# Varying an antibody Fv against TonB, swap by swap

The target was the energy transducer TonB from Massilia, possibly a single domain of the protein. The site considered here spanned several strands, a helix and nearby loops, and mixed hydrophobic, polar and charged side chains.

Target sequence: MRSLLLSTALILPALASAEVPYFPRFARQALDAEVLSWELCPKPEYPRSSARNEEEGSVTLHFTVGADGRLLATRVASSSGYRALDAAAYSALSQCRFRPASIDGDPVQMTMYVQYIWSLE

Starting antibody Fv: VH: QVQLVQSGAEVKKPGASVKVSCKASGYTLTENFFEWVRQAPRQGLEWMGEIDLILGFIRLNQKFKDRVTMTRDTSTSTVYMELSSLRSEDTAVYYCARPFFFNGFAYWGQGTLVTVSS VL: DIVMTQTPLSLSVTPGQPASISCRSSQSLEEIAGFTFLYWYLHKPGQPPQLLIYEVSKRHSGVPDRFSGSGSGTDFTLKISRVEAEDVGVYYCMQSDLYTATFGGGTKVEIK

Predicted complex (target, then binder):
Amino acid sequence: MRSLLLSTALILPALASAEVPYFPRFARQALDAEVLSWELCPKPEYPRSSARNEEEGSVTLHFTVGADGRLLATRVASSSGYRALDAAAYSALSQCRFRPASIDGDPVQMTMYVQYIWSLE
Amino acid sequence: QVQLVQSGAEVKKPGASVKVSCKASGYTLTENFFEWVRQAPRQGLEWMGEIDLILGFIRLNQKFKDRVTMTRDTSTSTVYMELSSLRSEDTAVYYCARPFFFNGFAYWGQGTLVTVSS
Amino acid sequence: DIVMTQTPLSLSVTPGQPASISCRSSQSLEEIAGFTFLYWYLHKPGQPPQLLIYEVSKRHSGVPDRFSGSGSGTDFTLKISRVEAEDVGVYYCMQSDLYTATFGGGTKVEIK
């Protein structure tokens, strides 16, 4: 019995300088983009060739999440070392639902990183 | 509006190194990846590699892996490409570019001419 | 290790006539998350390259509708329905996978 571990999202400190001109007022709320619910993501299936060859590792994906929560872009930021593992995580996690980042309650486009760990244990 | 401004033209001797900079400014809507592409005289476009501005992950065209160093400065939104052990065939215009939605290179710098001559 | 081969190497076109440029990959291009990473660029002398087509057939913002892309597997085509003087330059296909990008050798389009 194998459990796939869904890793913590790597959320970069994102100052809103890229999207909207902004001058802090000392009391500012910024919420990062995040996966809305991991339960709504398709579970990545372990590729049969990778399982047979005992391939393991972590892949880091980079997502661009629009202000409306739609996924605008996905890239492999750091490879697991195995194309099949990377492609499986890319395909499954690109179908997740996202909560957009926000600044003072206003949703904004933002990027985020997600690490996915492939383990046969 | 995204703008990519590259460092100025350079003349180098064989065996030297050159470091080209690319600074992004303006409103950024997509990934933080920077691509490097060159074109030698009478040649096609050649992808050299990419760097992630934020985490520093690098991918290189295998042809260049021993001679190219890529670095970044997140505080200035600037990336650098350094090509060492220069030869005359490295004379080219070097472009930085940024992807737009699903990795198309939509934003390009103005190009940096590097001339390698003895 | 994907090689992109373009034909023809050059194309001389009477203004207002169609042009067709072929790009063939050495391996079938994979579709990942519903996306095929195949692009077309135009490189005019003295300017940086400009993106024309992404995802095989989608026009980048501001690209006239006389440009169209098609294809699948190993065979891809860029068509210009009516060539205009401003369309002169070298056209490149490009593929990217999850890690790397590879340009085709280029097709020069000029007005006869």

Residues were numbered sequentially along each chain, not by an antibody scheme. All structures were computer models, and all effects on binding were predicted from them rather than measured.

## Design 1: Light-chain position 37

The first swap changed light-chain phenylalanine 37 to leucine, in CDR-L1. The starting antibody could not be placed reliably on TonB, so Phe37 had no known partners.

Predicted affinity was lower, and the start remained the running best. The smaller, nonaromatic side chain gave no dependable complex either, leaving no contacts to explain the result.

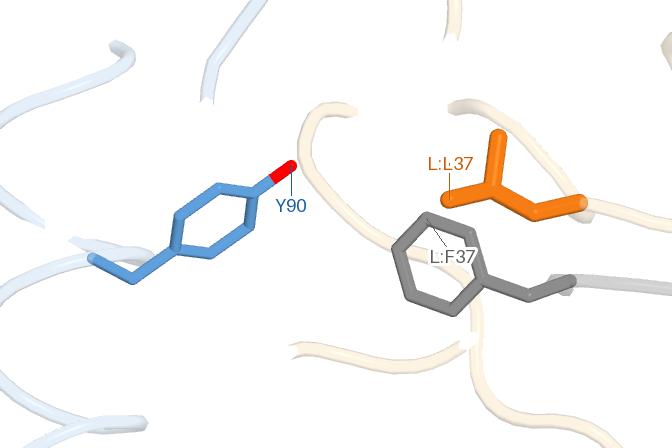
Light-chain phenylalanine 37 to leucine is shown with target Tyr90, with the old side chain gray, the new one orange and the target blue. Only one of the repeated predictions is pictured each time, with dashes for its possible hydrogen bonds; a bond that most other predictions lack is treated as absent in the text.

## Design 2: Heavy-chain position 59

In CDR-H2, swapping heavy-chain arginine 59 to tyrosine replaced a positive charge, whose contacts were unknown, with a neutral ring.

This design came out behind the start in the prediction and was dropped. Its placement stayed uncertain, as did the cause.

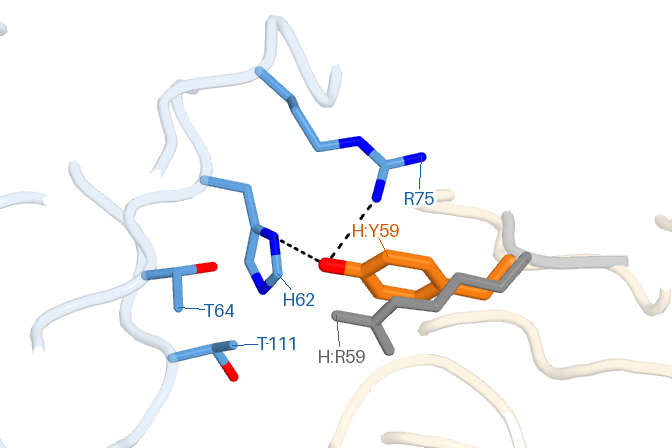
Heavy-chain arginine 59 to tyrosine is shown with target His62, Thr64, Arg75 and Thr111, with the old binder laid onto the new pose.

## Design 3: Heavy-chain position 55

Changing heavy-chain leucine 55 to lysine put a charge at a hydrophobic CDR-H2 position with no established contacts.

The swap was computed to be unfavorable and was not kept. Lysine is costly to bury, but without a reliable complex that explanation was only a guess.

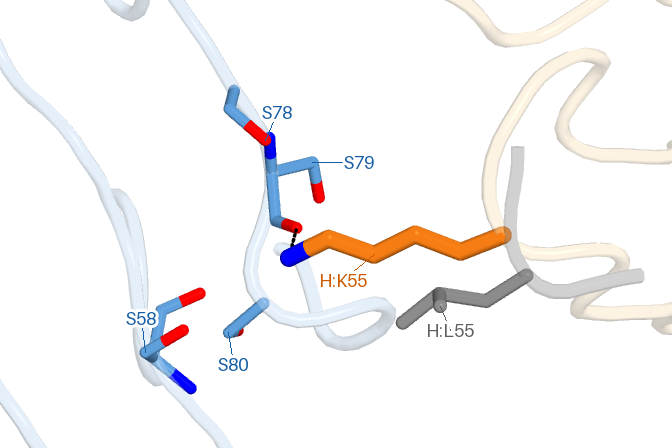
Heavy-chain leucine 55 to lysine is shown with target Ser58, Ser78, Ser79 and Ser80, with the old binder overlaid on the new pose.

## Design 4: Heavy-chain position 54

Next door, the swap was heavy-chain isoleucine 54 to arginine, again at a residue with no known partner.

Predicted affinity fell, so the start stayed the running best. No trustworthy interface emerged to show why, though positive charge may have suited this stretch of CDR-H2 poorly.

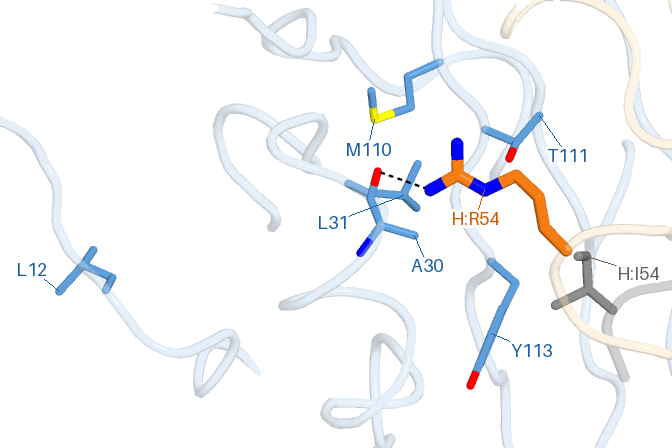
Heavy-chain isoleucine 54 to arginine appears with target residues including Met110, Thr111 and Tyr113.

## Design 5: Heavy-chain 57 and 103, light-chain 97

This design combined heavy-chain phenylalanine 57 to tyrosine in CDR-H2, heavy-chain asparagine 103 to isoleucine in CDR-H3, and light-chain aspartate 97 to tyrosine in CDR-L3. None of the old residues had assignable contacts.

Predicted affinity was lower than for the start, and all three were discarded. The binding geometry remained unresolved, and no single swap could be blamed.

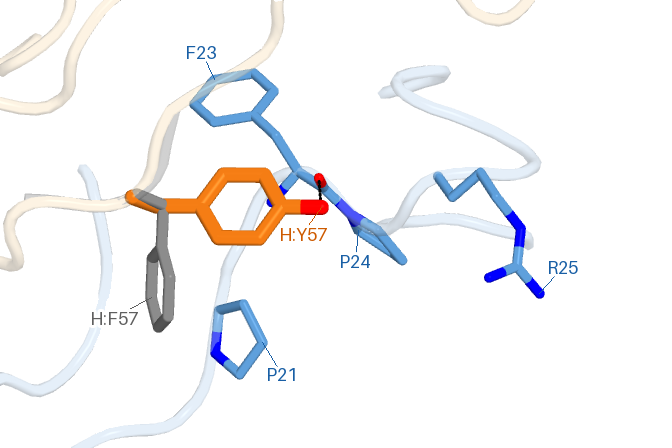
Heavy-chain phenylalanine 57 to tyrosine appears with target Pro21, Phe23, Pro24 and Arg25, with the old binder laid onto the new pose.

## Design 6: Heavy-chain position 29

In CDR-H1, swapping heavy-chain leucine 29 to glutamine replaced a hydrophobic side chain of unknown contacts with a polar amide.

Predicted affinity rose, making this the running best. The antibody now had a well-defined position on TonB, with Gln29 just grazing target Gln109. So slight a contact hardly explained the gain; the swap may instead have altered how the loop sat.

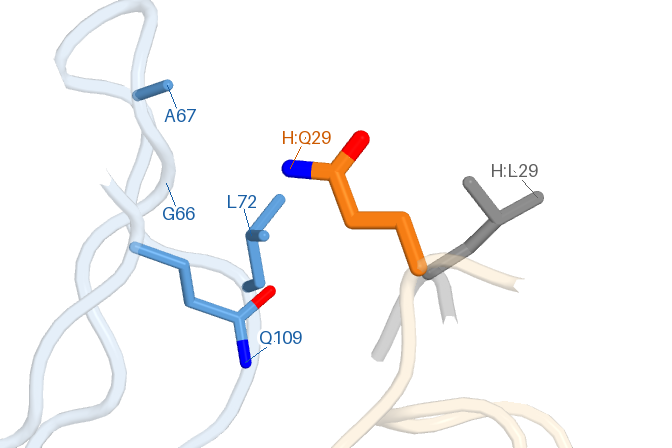
Heavy-chain leucine 29 to glutamine is shown with target Gly66, Ala67, Leu72 and Gln109, with the old binder overlaid on the new pose.

## Design 7: Heavy-chain 30, 55 and 102

Three heavy-chain swaps came together: threonine 30 to asparagine, leucine 55 to methionine, and phenylalanine 102 to histidine. The Thr30 backbone had hydrogen-bonded to target Gln109, and Leu55 had rested against target Thr111 and Tyr113. Phe102, in CDR-H3, had covered target Leu72, Ala73 and Thr74.

The combination came out ahead in the prediction and became the running best. Asn30 lay against Gln109, Met55 kept Tyr113, and His102 only brushed target Leu72, Ala73 and Tyr90. Target Arg75 gained packing from heavy-chain Pro99 and a hydrogen bond from heavy-chain Asn103. CDR-H3 may have settled better around that arginine, although credit belonged to the set.

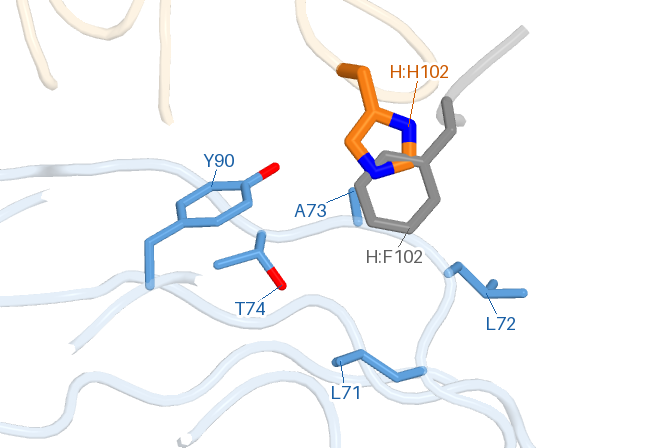
Heavy-chain phenylalanine 102 to histidine is drawn with target Leu71, Leu72, Ala73, Thr74 and Tyr90.

## Design 8: Heavy-chain 29, 30, 55 and 103

The heavy-chain swaps were glutamine 29 to leucine, asparagine 30 to threonine, methionine 55 to leucine, and asparagine 103 to isoleucine. On the target, Gln29 had grazed Thr111, Asn30 had met Gln109, Met55 had leaned on Tyr113, and Asn103 had packed against and hydrogen-bonded to Arg75.

Predicted affinity fell sharply, and design 7 stayed the running best. The antibody no longer had a reliable placement. Undoing three earlier swaps while removing a polar partner of Arg75 probably took away too much at once.

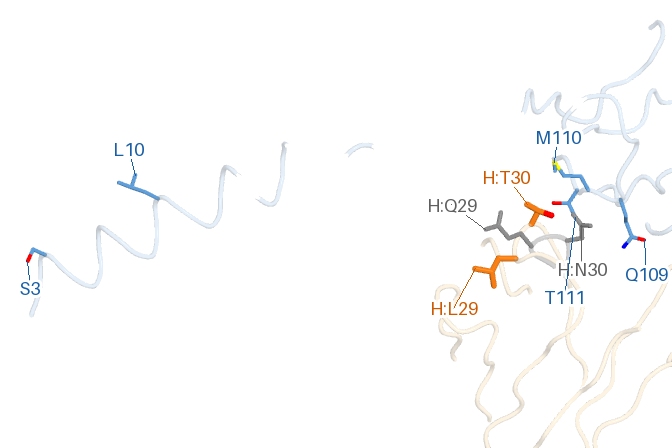
Heavy-chain asparagine 30 to threonine and glutamine 29 to leucine appear with target residues including Gln109, Met110 and Thr111.

## Design 9: Heavy-chain 30, 57 and 103

This design changed heavy-chain asparagine 30 to threonine, phenylalanine 57 to tyrosine, and asparagine 103 to isoleucine. The asparagines had contacted target Gln109 and Arg75, respectively, while Phe57 had lain across target Thr60, Ala77 and Ser78.

The set was computed to be unfavorable and was dropped. Thr30 skimmed target Thr64, Gln109 and Thr111, Tyr57 lost Thr60, and Ile103 found no lasting partner. Heavy-chain Phe101 gained target Ala73, but heavy-chain Pro99 left Arg75. Isoleucine's side chain cannot hydrogen-bond, so poorer contact around Arg75 was a plausible cause, though not an isolated one.

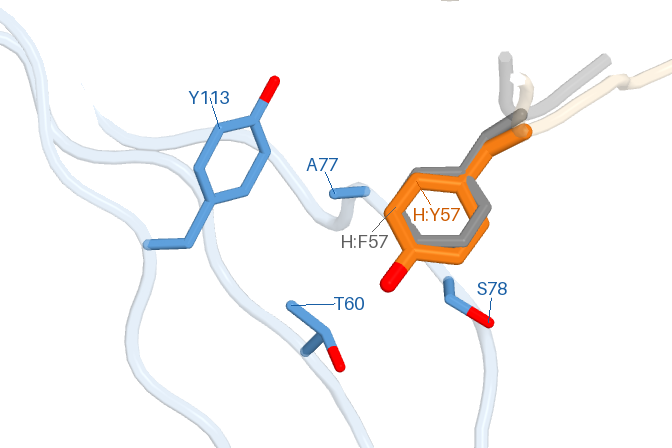
Heavy-chain phenylalanine 57 to tyrosine is drawn with target Thr60, Ala77, Ser78 and Tyr113.

## Design 10: Heavy-chain 32, 57 and 101

Three heavy-chain residues shrank: asparagine 32 to serine, phenylalanine 57 to asparagine, and phenylalanine 101 to serine. Asn32 had hydrogen-bonded to target His62 and Tyr113, Phe57 had covered target Thr60, Ala77 and Ser78, and Phe101 had pressed on target Leu72.

Predicted affinity was essentially unchanged, so design 7 was retained. The antibody shifted, with Ser32 keeping both hydrogen bonds and packing against His62. Asn57 hydrogen-bonded to the Ala77 backbone, while Ser101 scarcely reached target Ala73. New polar contact may have offset lost aromatic packing.

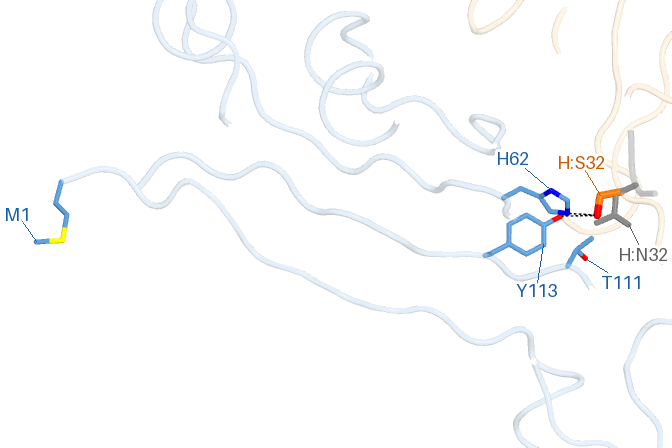
Heavy-chain asparagine 32 to serine appears with target Met1, His62, Thr111 and Tyr113.

## Design 11: Heavy-chain position 54

Swapping heavy-chain isoleucine 54 to phenylalanine enlarged a residue that had only brushed target Tyr113.

The design came out about level in the prediction and was not kept. The ring made equally faint contact, suggesting that extra bulk had little to fill here. Elsewhere, heavy-chain Phe101 gained packing with target Thr64 and Ala73, while heavy-chain Asn103 lost its hydrogen bond to target Arg75.

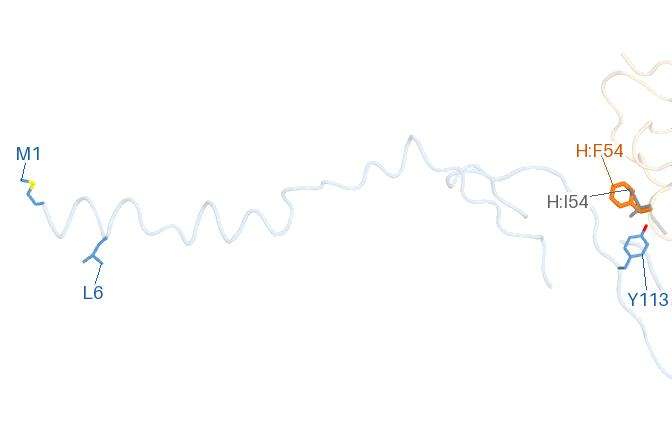
Heavy-chain isoleucine 54 to phenylalanine is shown with target Met1, Leu6 and Tyr113.

## Design 12: Heavy-chain 101, light-chain 32 and 99

The swaps were heavy-chain phenylalanine 101 to valine, light-chain isoleucine 32 to lysine, and light-chain tyrosine 99 to serine. Phe101 had rested on target Leu72, and Ile32, in CDR-L1, on target Tyr90. Tyr99, in CDR-L3, had packed against target Ser79, Arg83 and Asp86, hydrogen-bonding to the last.

Predicted affinity was far lower, leaving design 7 the running best. No dependable complex remained. Because design 10 had tolerated a small residue at heavy-chain 101, lost light-chain packing on the helix seemed the likelier cause.

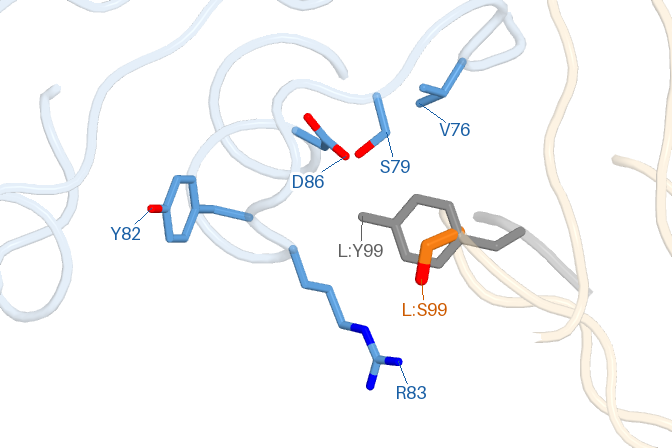
Light-chain tyrosine 99 to serine is drawn with target Val76, Ser79, Tyr82, Arg83 and Asp86.

## Design 13: Heavy-chain position 31

In CDR-H1, swapping heavy-chain glutamate 31 to asparagine removed a negative charge that had made no consistent target contact.

The swap was computed to be favorable and gave a new running best. Asn31 settled against target His62. Heavy-chain Asn32 gained packing and a hydrogen bond with target Thr111, and heavy-chain Arg59 hydrogen-bonded to the backbone of target Ala77, although heavy-chain Pro99 left target Arg75. The shorter, neutral amide probably let the loop fit the strands more closely.

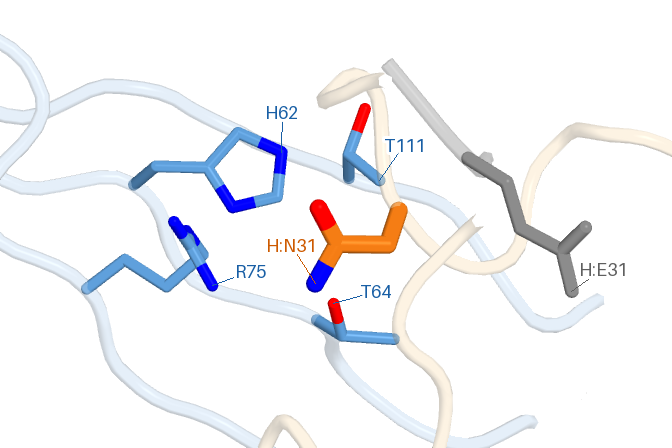
Heavy-chain glutamate 31 to asparagine appears with target His62, Thr64, Arg75 and Thr111.

## Design 14: Heavy-chain 28, 29 and 57, light-chain 35

Heavy-chain threonine 28 to isoleucine, glutamine 29 to leucine and phenylalanine 57 to tyrosine accompanied light-chain phenylalanine 35 to isoleucine. Thr28 and Phe35 had lacked stable target contacts. Gln29 had leaned on target Met110, and Phe57 on target Thr60, Ala77 and Ser78.

Predicted affinity was higher than for design 13, and all four were kept. Ile28 still had no regular partner, Leu29 skimmed target Gln109, Met110 and Thr111, Tyr57 kept Ala77 and Ser78, and Ile35 grazed target Tyr90. Light-chain Tyr99 lost its packing with target Arg83. These contacts did not explain the gain. Leu29 and Tyr57 had both appeared in designs with lower predicted affinity, so their value may have depended on the surrounding sequence.

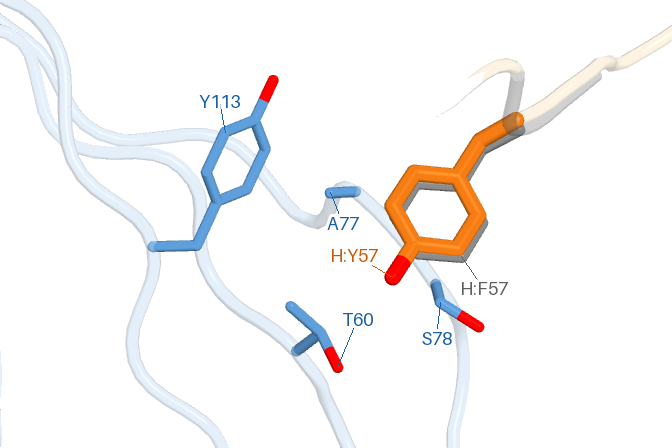
Heavy-chain phenylalanine 57 to tyrosine is shown with target Thr60, Ala77, Ser78 and Tyr113.

## What the predictions favored

Design 14 was the overall best, far ahead of the start in predicted affinity. It differed from the start by heavy-chain Ile28, Asn30, Asn31, Met55, Tyr57 and His102, and light-chain Ile35.

Final sequence: VH: QVQLVQSGAEVKKPGASVKVSCKASGYILNNNFFEWVRQAPRQGLEWMGEIDLIMGYIRLNQKFKDRVTMTRDTSTSTVYMELSSLRSEDTAVYYCARPFFHNGFAYWGQGTLVTVSS VL: DIVMTQTPLSLSVTPGQPASISCRSSQSLEEIAGITFLYWYLHKPGQPPQLLIYEVSKRHSGVPDRFSGSGSGTDFTLKISRVEAEDVGVYYCMQSDLYTATFGGGTKVEIK

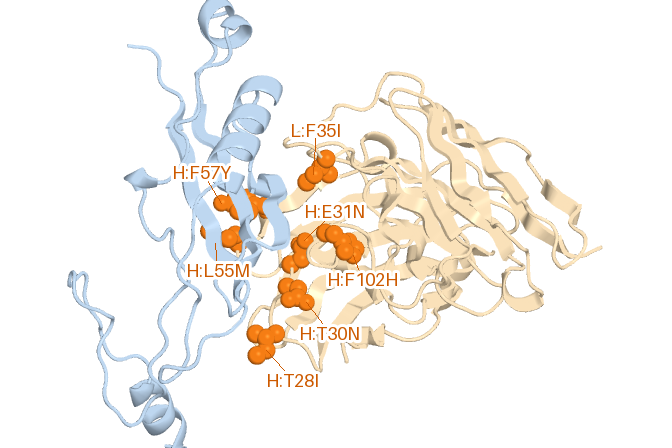
The final complex is shown with TonB pale blue, the antibody pale orange and side chains that differ from the start as orange spheres.

Along the target's strands, the predictions favored compact, neutral polar residues at heavy-chain 30 to 32, facing target His62, Thr64, Thr111 and Tyr113. Heavy-chain Asp52 and Met55 also met Tyr113. Target Arg75 was matched by acids, forming salt bridges with heavy-chain Glu35 and Glu50, while heavy-chain Phe33 packed against it. Heavy-chain Arg59 and Asn103 supplied hydrogen bonds to the neighboring target backbone, despite Arg59 bringing a like charge close to Arg75.

On the helix, the favored arrangement paired light-chain Glu30 and Asp97 with target Arg83, set hydrophobic light-chain Ile32, Ala33 and Leu98 against target Tyr90, and hydrogen-bonded light-chain Tyr99 to target Asp86. Many of these positions were never varied, so their roles rested on modelled contacts alone.

The predictions argued against positive charge at heavy-chain 54 or 55, tyrosine at heavy-chain 59 and leucine at light-chain 37, at least in the starting antibody, and against glutamate at heavy-chain 31. On evidence from combined swaps only, they also disfavored isoleucine at heavy-chain 103 and charged or small replacements for the light-chain residues packing on the helix.